Client: What is the target?

Consultant: A cyanobacterial protein of the nuclear transport factor 2 family, or possibly one domain of it.

Client: And the site?

Consultant: A helix and neighboring strands and loops, mixing aromatic and charged side chains.

Client: The target's sequence is: MLPATELRTLIKIAADACQTKNAKAFASLFTATGELIIPGYRFVGKEEIEQVTHSYLGACESVTITIQRIIVEGNQAVVEWVWSSVEKETGKQTYAENAIVVNFKAGAIARWREYSDKKTVNRKP

The starting nanobody is: QVQLQESGGGLVQAGGSLRLSCAASGNISGLGLYGWYRQAPGKEREFVASILSPTNIKYADSVKGRFTISRDNAKNTVYLQMNSLKPEDTAVYYCAVTRLFAVLLGSDHPYWGQGTQVTVSS

Structure prediction before any mutation:
Amino acid sequence: MLPATELRTLIKIAADACQTKNAKAFASLFTATGELIIPGYRFVGKEEIEQVTHSYLGACESVTITIQRIIVEGNQAVVEWVWSSVEKETGKQTYAENAIVVNFKAGAIARWREYSDKKTVNRKP
Amino acid sequence: QVQLQESGGGLVQAGGSLRLSCAASGNISGLGLYGWYRQAPGKEREFVASILSPTNIKYADSVKGRFTISRDNAKNTVYLQMNSLKPEDTAVYYCAVTRLFAVLLGSDHPYWGQGTQVTVSS
Repeated sequence: MLPATELRTLIKIAADACQTKNAKAFASLFTATGELIIPGYRFVGKEEIEQVTHSYLGACESVTITIQRIIVEGNQAVVEWVWSSVEKETGKQTYAENAIVVNFKAGAIARWREYSDKKTVNRKP
Repeated sequence: QVQLQESGGGLVQAGGSLRLSCAASGNISGLGLYGWYRQAPGKEREFVASILSPTNIKYADSVKGRFTISRDNAKNTVYLQMNSLKPEDTAVYYCAVTRLFAVLLGSDHPYWGQGTQVTVSS
């Protein structure tokens, strides 16, 4: 069981990987059988997680994440963060307040489950 | 701009098989939600199958166990293998793709192909 400070560091690395659009770095934080779960979809294993993350981040002009809170208990964490992104093709802006339940195993992410409160802003400059 | 080209339709006897292809070109990058839909004369277009990834595949109940959707990422092509075909499967089959960004936000329109005719005779 890793110290809480190390689990917080892994979450910060995940956020940074998203903001820098580094899908490989994001996927590398997962176990070989790790799960990324978002509303309606479940992705399993580093390769699938990298592919979906690469596709989503590659469509973004920018991604900004503000971590609001990280609650750590044992080998689990709950992250509250704000996601703001702009899509390259349309200029569409997304603002989402997310709660993420993260389970860790052997210093890696075994499961990353997102719950989203999306305020889709369809304002195009 | 995304263009979709369906192929592989035709006339087949009941119990036979066909493989439909949907090739995507244009301004599509990475993963998208690909779907197959069909429309028989005088009926509304109905869902047949979709694939976002190997772990995210869906089928209409009427085709489960007979149809298989798959994707070749290298060719940017999605397939629908149709086995044990029935006269009720007769329809124009349409391919559709929704960009991953739109899928995950629940907010955009799919791009549609022109369709390919499948006719299953008794």

Consultant: Numbering runs sequentially along each chain, without an antibody scheme. All structures and binding effects here are computed, not measured. Swaps are always in the binder, and the contacts they make are with target residues.

Client: The first trial is R99N+L104R. In CDR3, R99 forms salt bridges with the target's E87 and E89, while L104 rests on I38 and Y56, its backbone hydrogen-bonding to K118.

Consultant: The pair is predicted to bind more weakly, and no reliable pose emerges. Losing salt bridges or putting charge in a hydrophobic spot could be responsible; this trial cannot separate them.

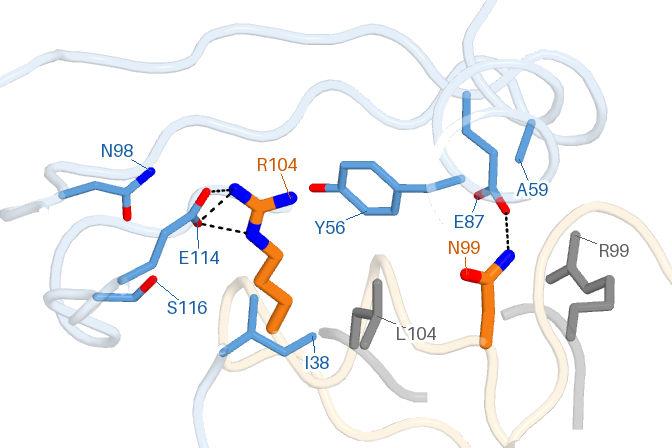
R99N+L104R near the target's I38, Y56 and E87, with old side chains gray, new ones orange and target residues blue. Throughout, dashed lines are the polar contacts of just the one model drawn; some don't hold up in repeat predictions, and the text doesn't count them.

Client: What about N56E in CDR2? The asparagine lies against the target's Y41 and hydrogen-bonds to the backbone of R42.

Consultant: Predicted binding is weaker, with the pose uncertain. Glutamate is longer, charged and cannot donate a hydrogen bond, so it may suit that strand poorly.

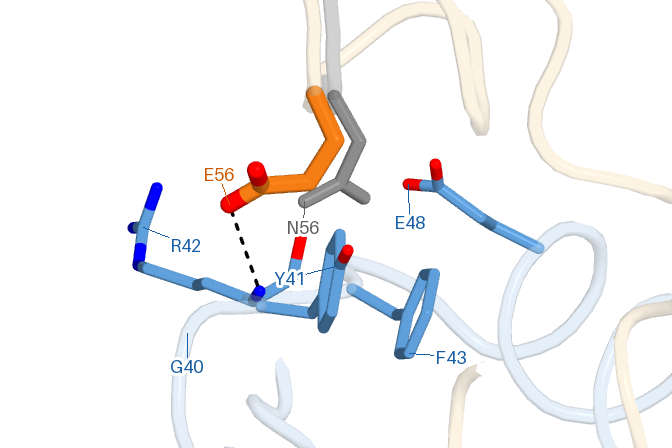
N56E with the target's Y41, R42 and F43.

Client: And P54N, also in CDR2? The proline only grazes the target's E48.

Consultant: The prediction hardly moves. Asparagine grazes E48 too, so the position seems to contribute little.

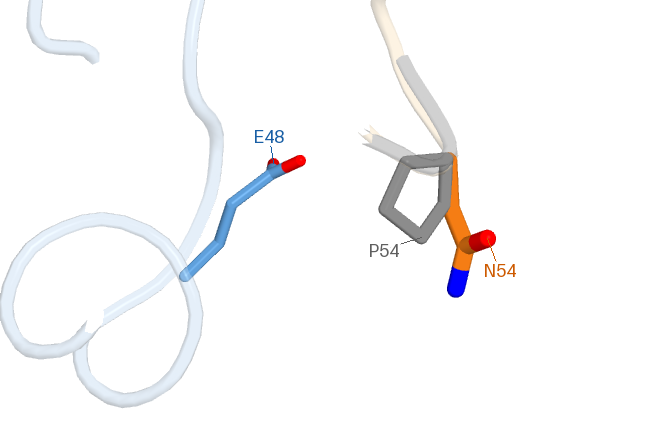
P54N beside the target's E48.

Client: Next is L104F, replacing the leucine on the target's I38 and Y56.

Consultant: This is predicted to bind more tightly and becomes the incumbent, the best design so far. Phenylalanine keeps those contacts and the backbone bond to K118, and also reaches F43 and V52. The ring probably fills a hydrophobic hollow more completely.

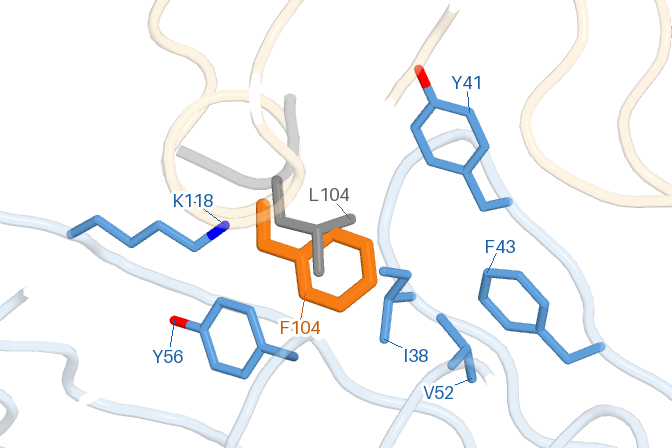
L104F among the target's I38, F43, V52 and Y56.

Client: What of L33F in CDR1, where leucine just brushes the target's Y41?

Consultant: The model has it binding more weakly. The ring finds no lasting contact, and although a few contacts appear elsewhere, the binder's L31 loses its hold on the target's V52 and S55. The extra bulk may shift CDR1.

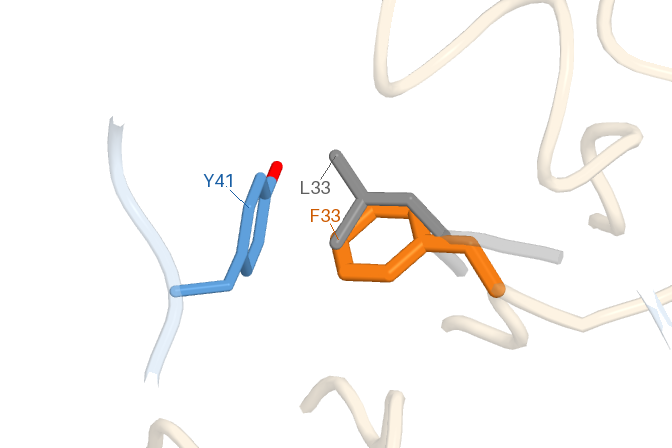
L33F near the target's Y41.

Client: Then N56F, at the asparagine that meets the target's Y41 and R42 backbone?

Consultant: It is predicted to bind far more weakly, without a trustworthy pose. Like glutamate, phenylalanine is larger and has no side-chain donor, which suggests the spot needs asparagine's size or hydrogen bonding.

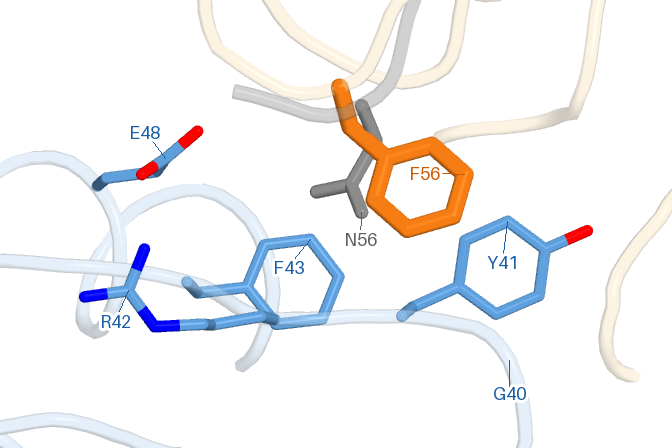
N56F laid onto the earlier design's pose, with the target's Y41, R42 and F43.

Client: How about F101I in CDR3? That ring sits against the target's Y56, C60 and E87.

Consultant: Predicted binding stays about level. Isoleucine keeps Y56 and E87 and trades C60 for A59, so another hydrophobic side chain can apparently do similar packing.

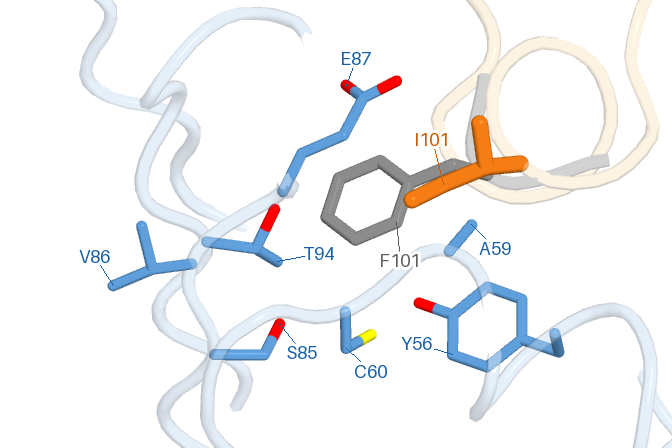
F101I with the target's Y56, A59, C60 and E87.

Client: S29D changes a CDR1 serine that has no stable contact.

Consultant: It makes little difference to predicted binding. Aspartate only skims the target's S55, and its charge seems to find no partner.

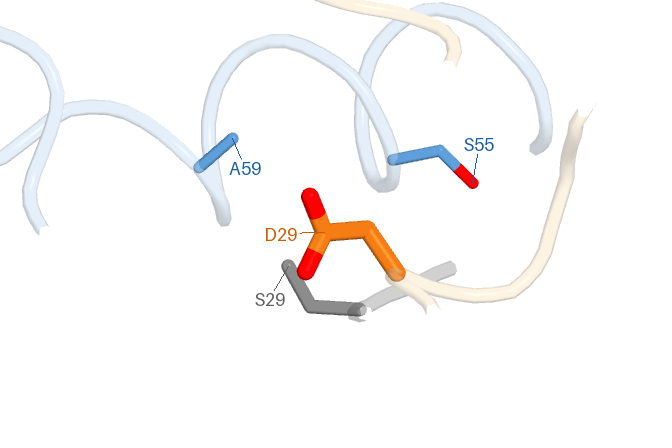
S29D near the target's S55 and A59.

Client: And nearby N27S? The asparagine scarcely reaches the target's E89.

Consultant: Binding is predicted to be much the same. Serine's contact is equally marginal, as one might expect at the rim.

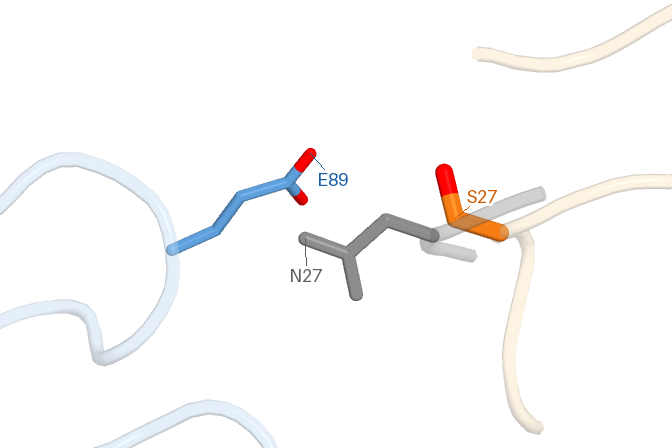
N27S beside the target's E89.

Client: Now L105W in CDR3, where leucine leans on the target's T94.

Consultant: Tighter binding is predicted, and it joins L104F in the incumbent. Tryptophan spreads over W83, T94, Y95, A96 and K118 and hydrogen-bonds to Y56. The broad ring and its NH donor seem to outweigh the binder's L31 losing its contacts with the target's V52 and S55.

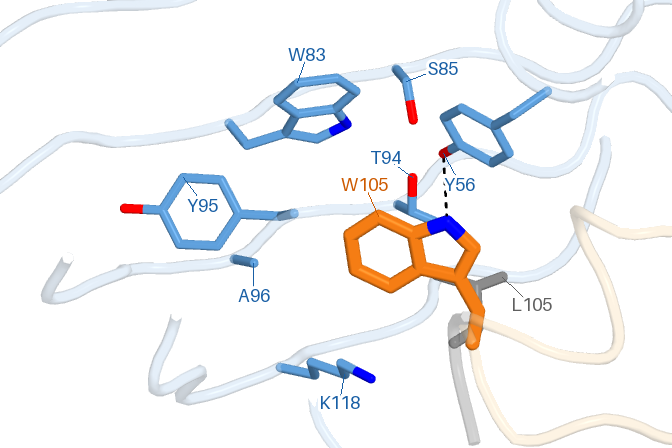
L105W among the target's Y56, W83, T94, Y95 and A96.

Client: What about S29F+F101Y? S29 now brushes the target's G58 and A59, and F101 contacts Y56, C60, V86, E87 and T94.

Consultant: Together they are predicted to bind more tightly, so both are carried forward. F29 settles against the target's A59 and K88. Y101 retains most of the packing and adds hydrogen bonds to S85 and T94, presumably through its hydroxyl. The binder's L31 also regains its contacts. Any of these could help, and neither swap can be credited alone.

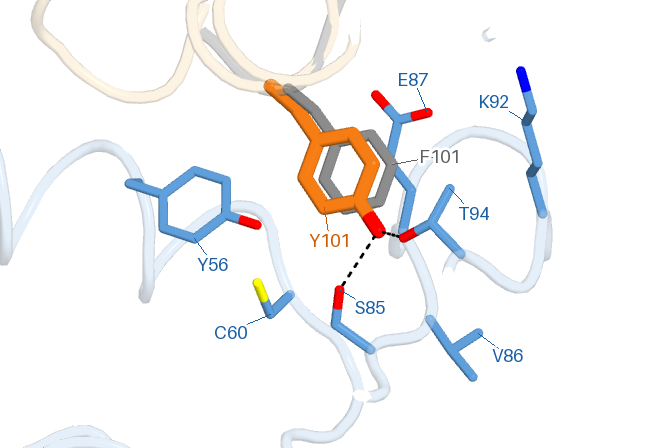
F101Y with the target's Y56, S85, E87 and T94.

Client: And R99N by itself? In the incumbent, the arginine has a salt bridge to the target's E87.

Consultant: Predicted binding is essentially unchanged, so arginine stays. Asparagine hydrogen-bonds to E87 and E89, apparently an adequate substitute. That casts suspicion on L104R in the first trial, though the surrounding design has since changed.

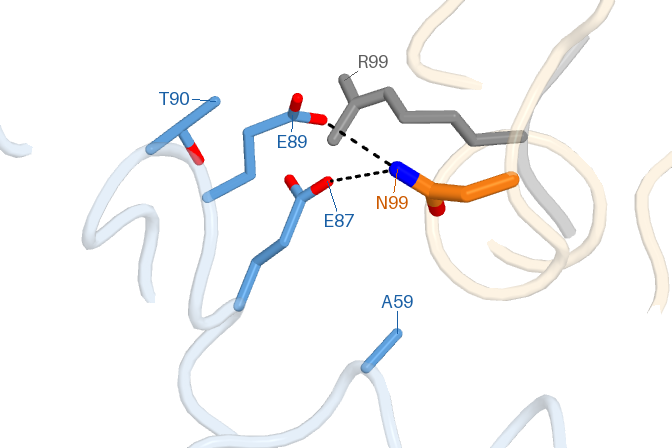
R99N with the target's E87 and E89.

Client: T55H is in CDR2. The threonine touches the target's V44 and E48, and hydrogen-bonds to E48 and the R42 backbone.

Consultant: The variant is predicted to bind more tightly and takes over as incumbent. Histidine keeps the V44 and E48 interactions but drops the R42 bond, while the binder's P54 moves against E48. The ring may fit more snugly, but the contacts do not clearly explain the gain.

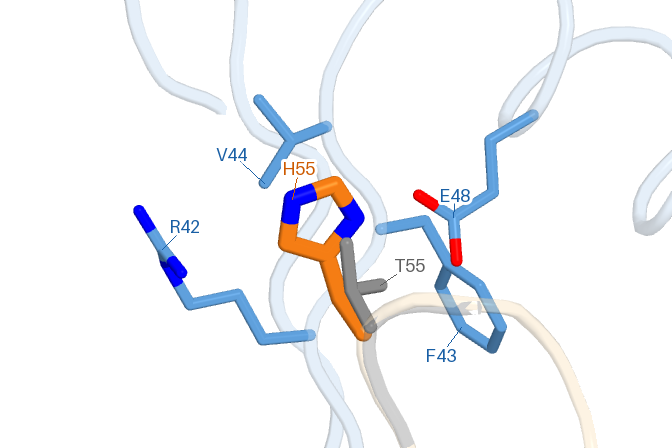
T55H with the target's R42, V44 and E48.

Client: What happens with P54K+A102D? P54 now rests on the target's E48, and A102 in CDR3 has no consistent contact.

Consultant: There is no appreciable change in predicted binding, and neither is kept. K54 hydrogen-bonds to E48 through its backbone, while D102 sits near the like-charged E87. Their effects could cancel, or both could be small.

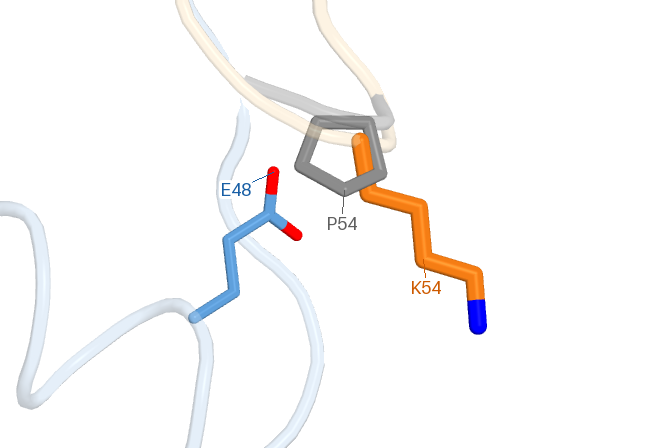
P54K beside the target's E48.

Client: And H55Y? The histidine contacts the target's V44 and E48, with hydrogen bonds to E48.

Consultant: This one is predicted to bind more weakly. Tyrosine keeps only V44, and the binder's P54 also loses E48. Threonine and histidine both hydrogen-bond to that glutamate; tyrosine is probably too long to do so.

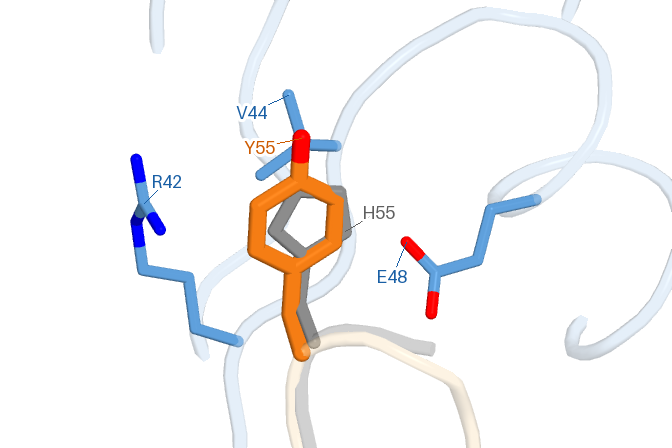
H55Y with the target's V44 and E48.

Client: Which design comes out best overall?

Consultant: The one carrying S29F+T55H+F101Y+L104F+L105W. It is predicted to bind far more tightly than the start, with a confidently modelled interface.

Its sequence is: QVQLQESGGGLVQAGGSLRLSCAASGNIFGLGLYGWYRQAPGKEREFVASILSPHNIKYADSVKGRFTISRDNAKNTVYLQMNSLKPEDTAVYYCAVTRLYAVFWGSDHPYWGQGTQVTVSS

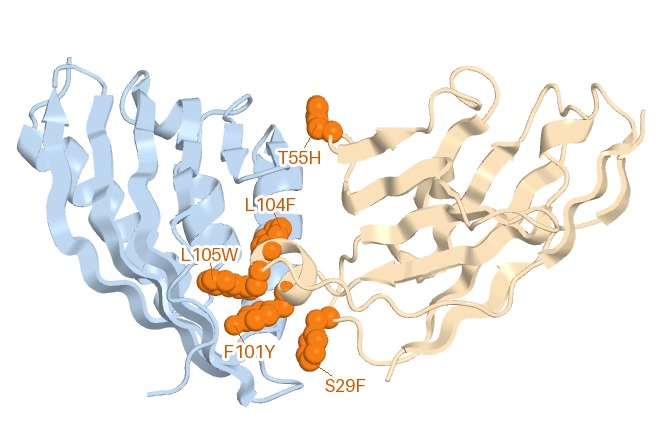
The final complex, with the target pale blue, the binder pale orange and side chains that differ from the start as orange spheres.

Client: So what does this target want from a binder?

Consultant: The predictions favor aromatic side chains in CDR3: F104 against the target's I38, F43, V52 and Y56, and W105 across W83, T94 and A96 with a hydrogen bond to Y56. Y101, bonding to the target's S85 and T94, and F29, resting on A59, are supported as a pair.

In CDR2 they favor compact hydrogen-bonding residues: N56 for the target's R42 backbone and H55 for E48. The binder's L31, L52, S53, L100 and V103 also line the interface, but no trial varies them.

Binder position 99 accepts arginine or asparagine facing the target's E87 and E89, and positions 27 and 54 look tolerant. The predictions argue against phenylalanine at 33, glutamate or phenylalanine at 56, tyrosine at 55 and, less certainly, arginine at 104. Added bulk seems to pay only where there is room and no key hydrogen bond is sacrificed.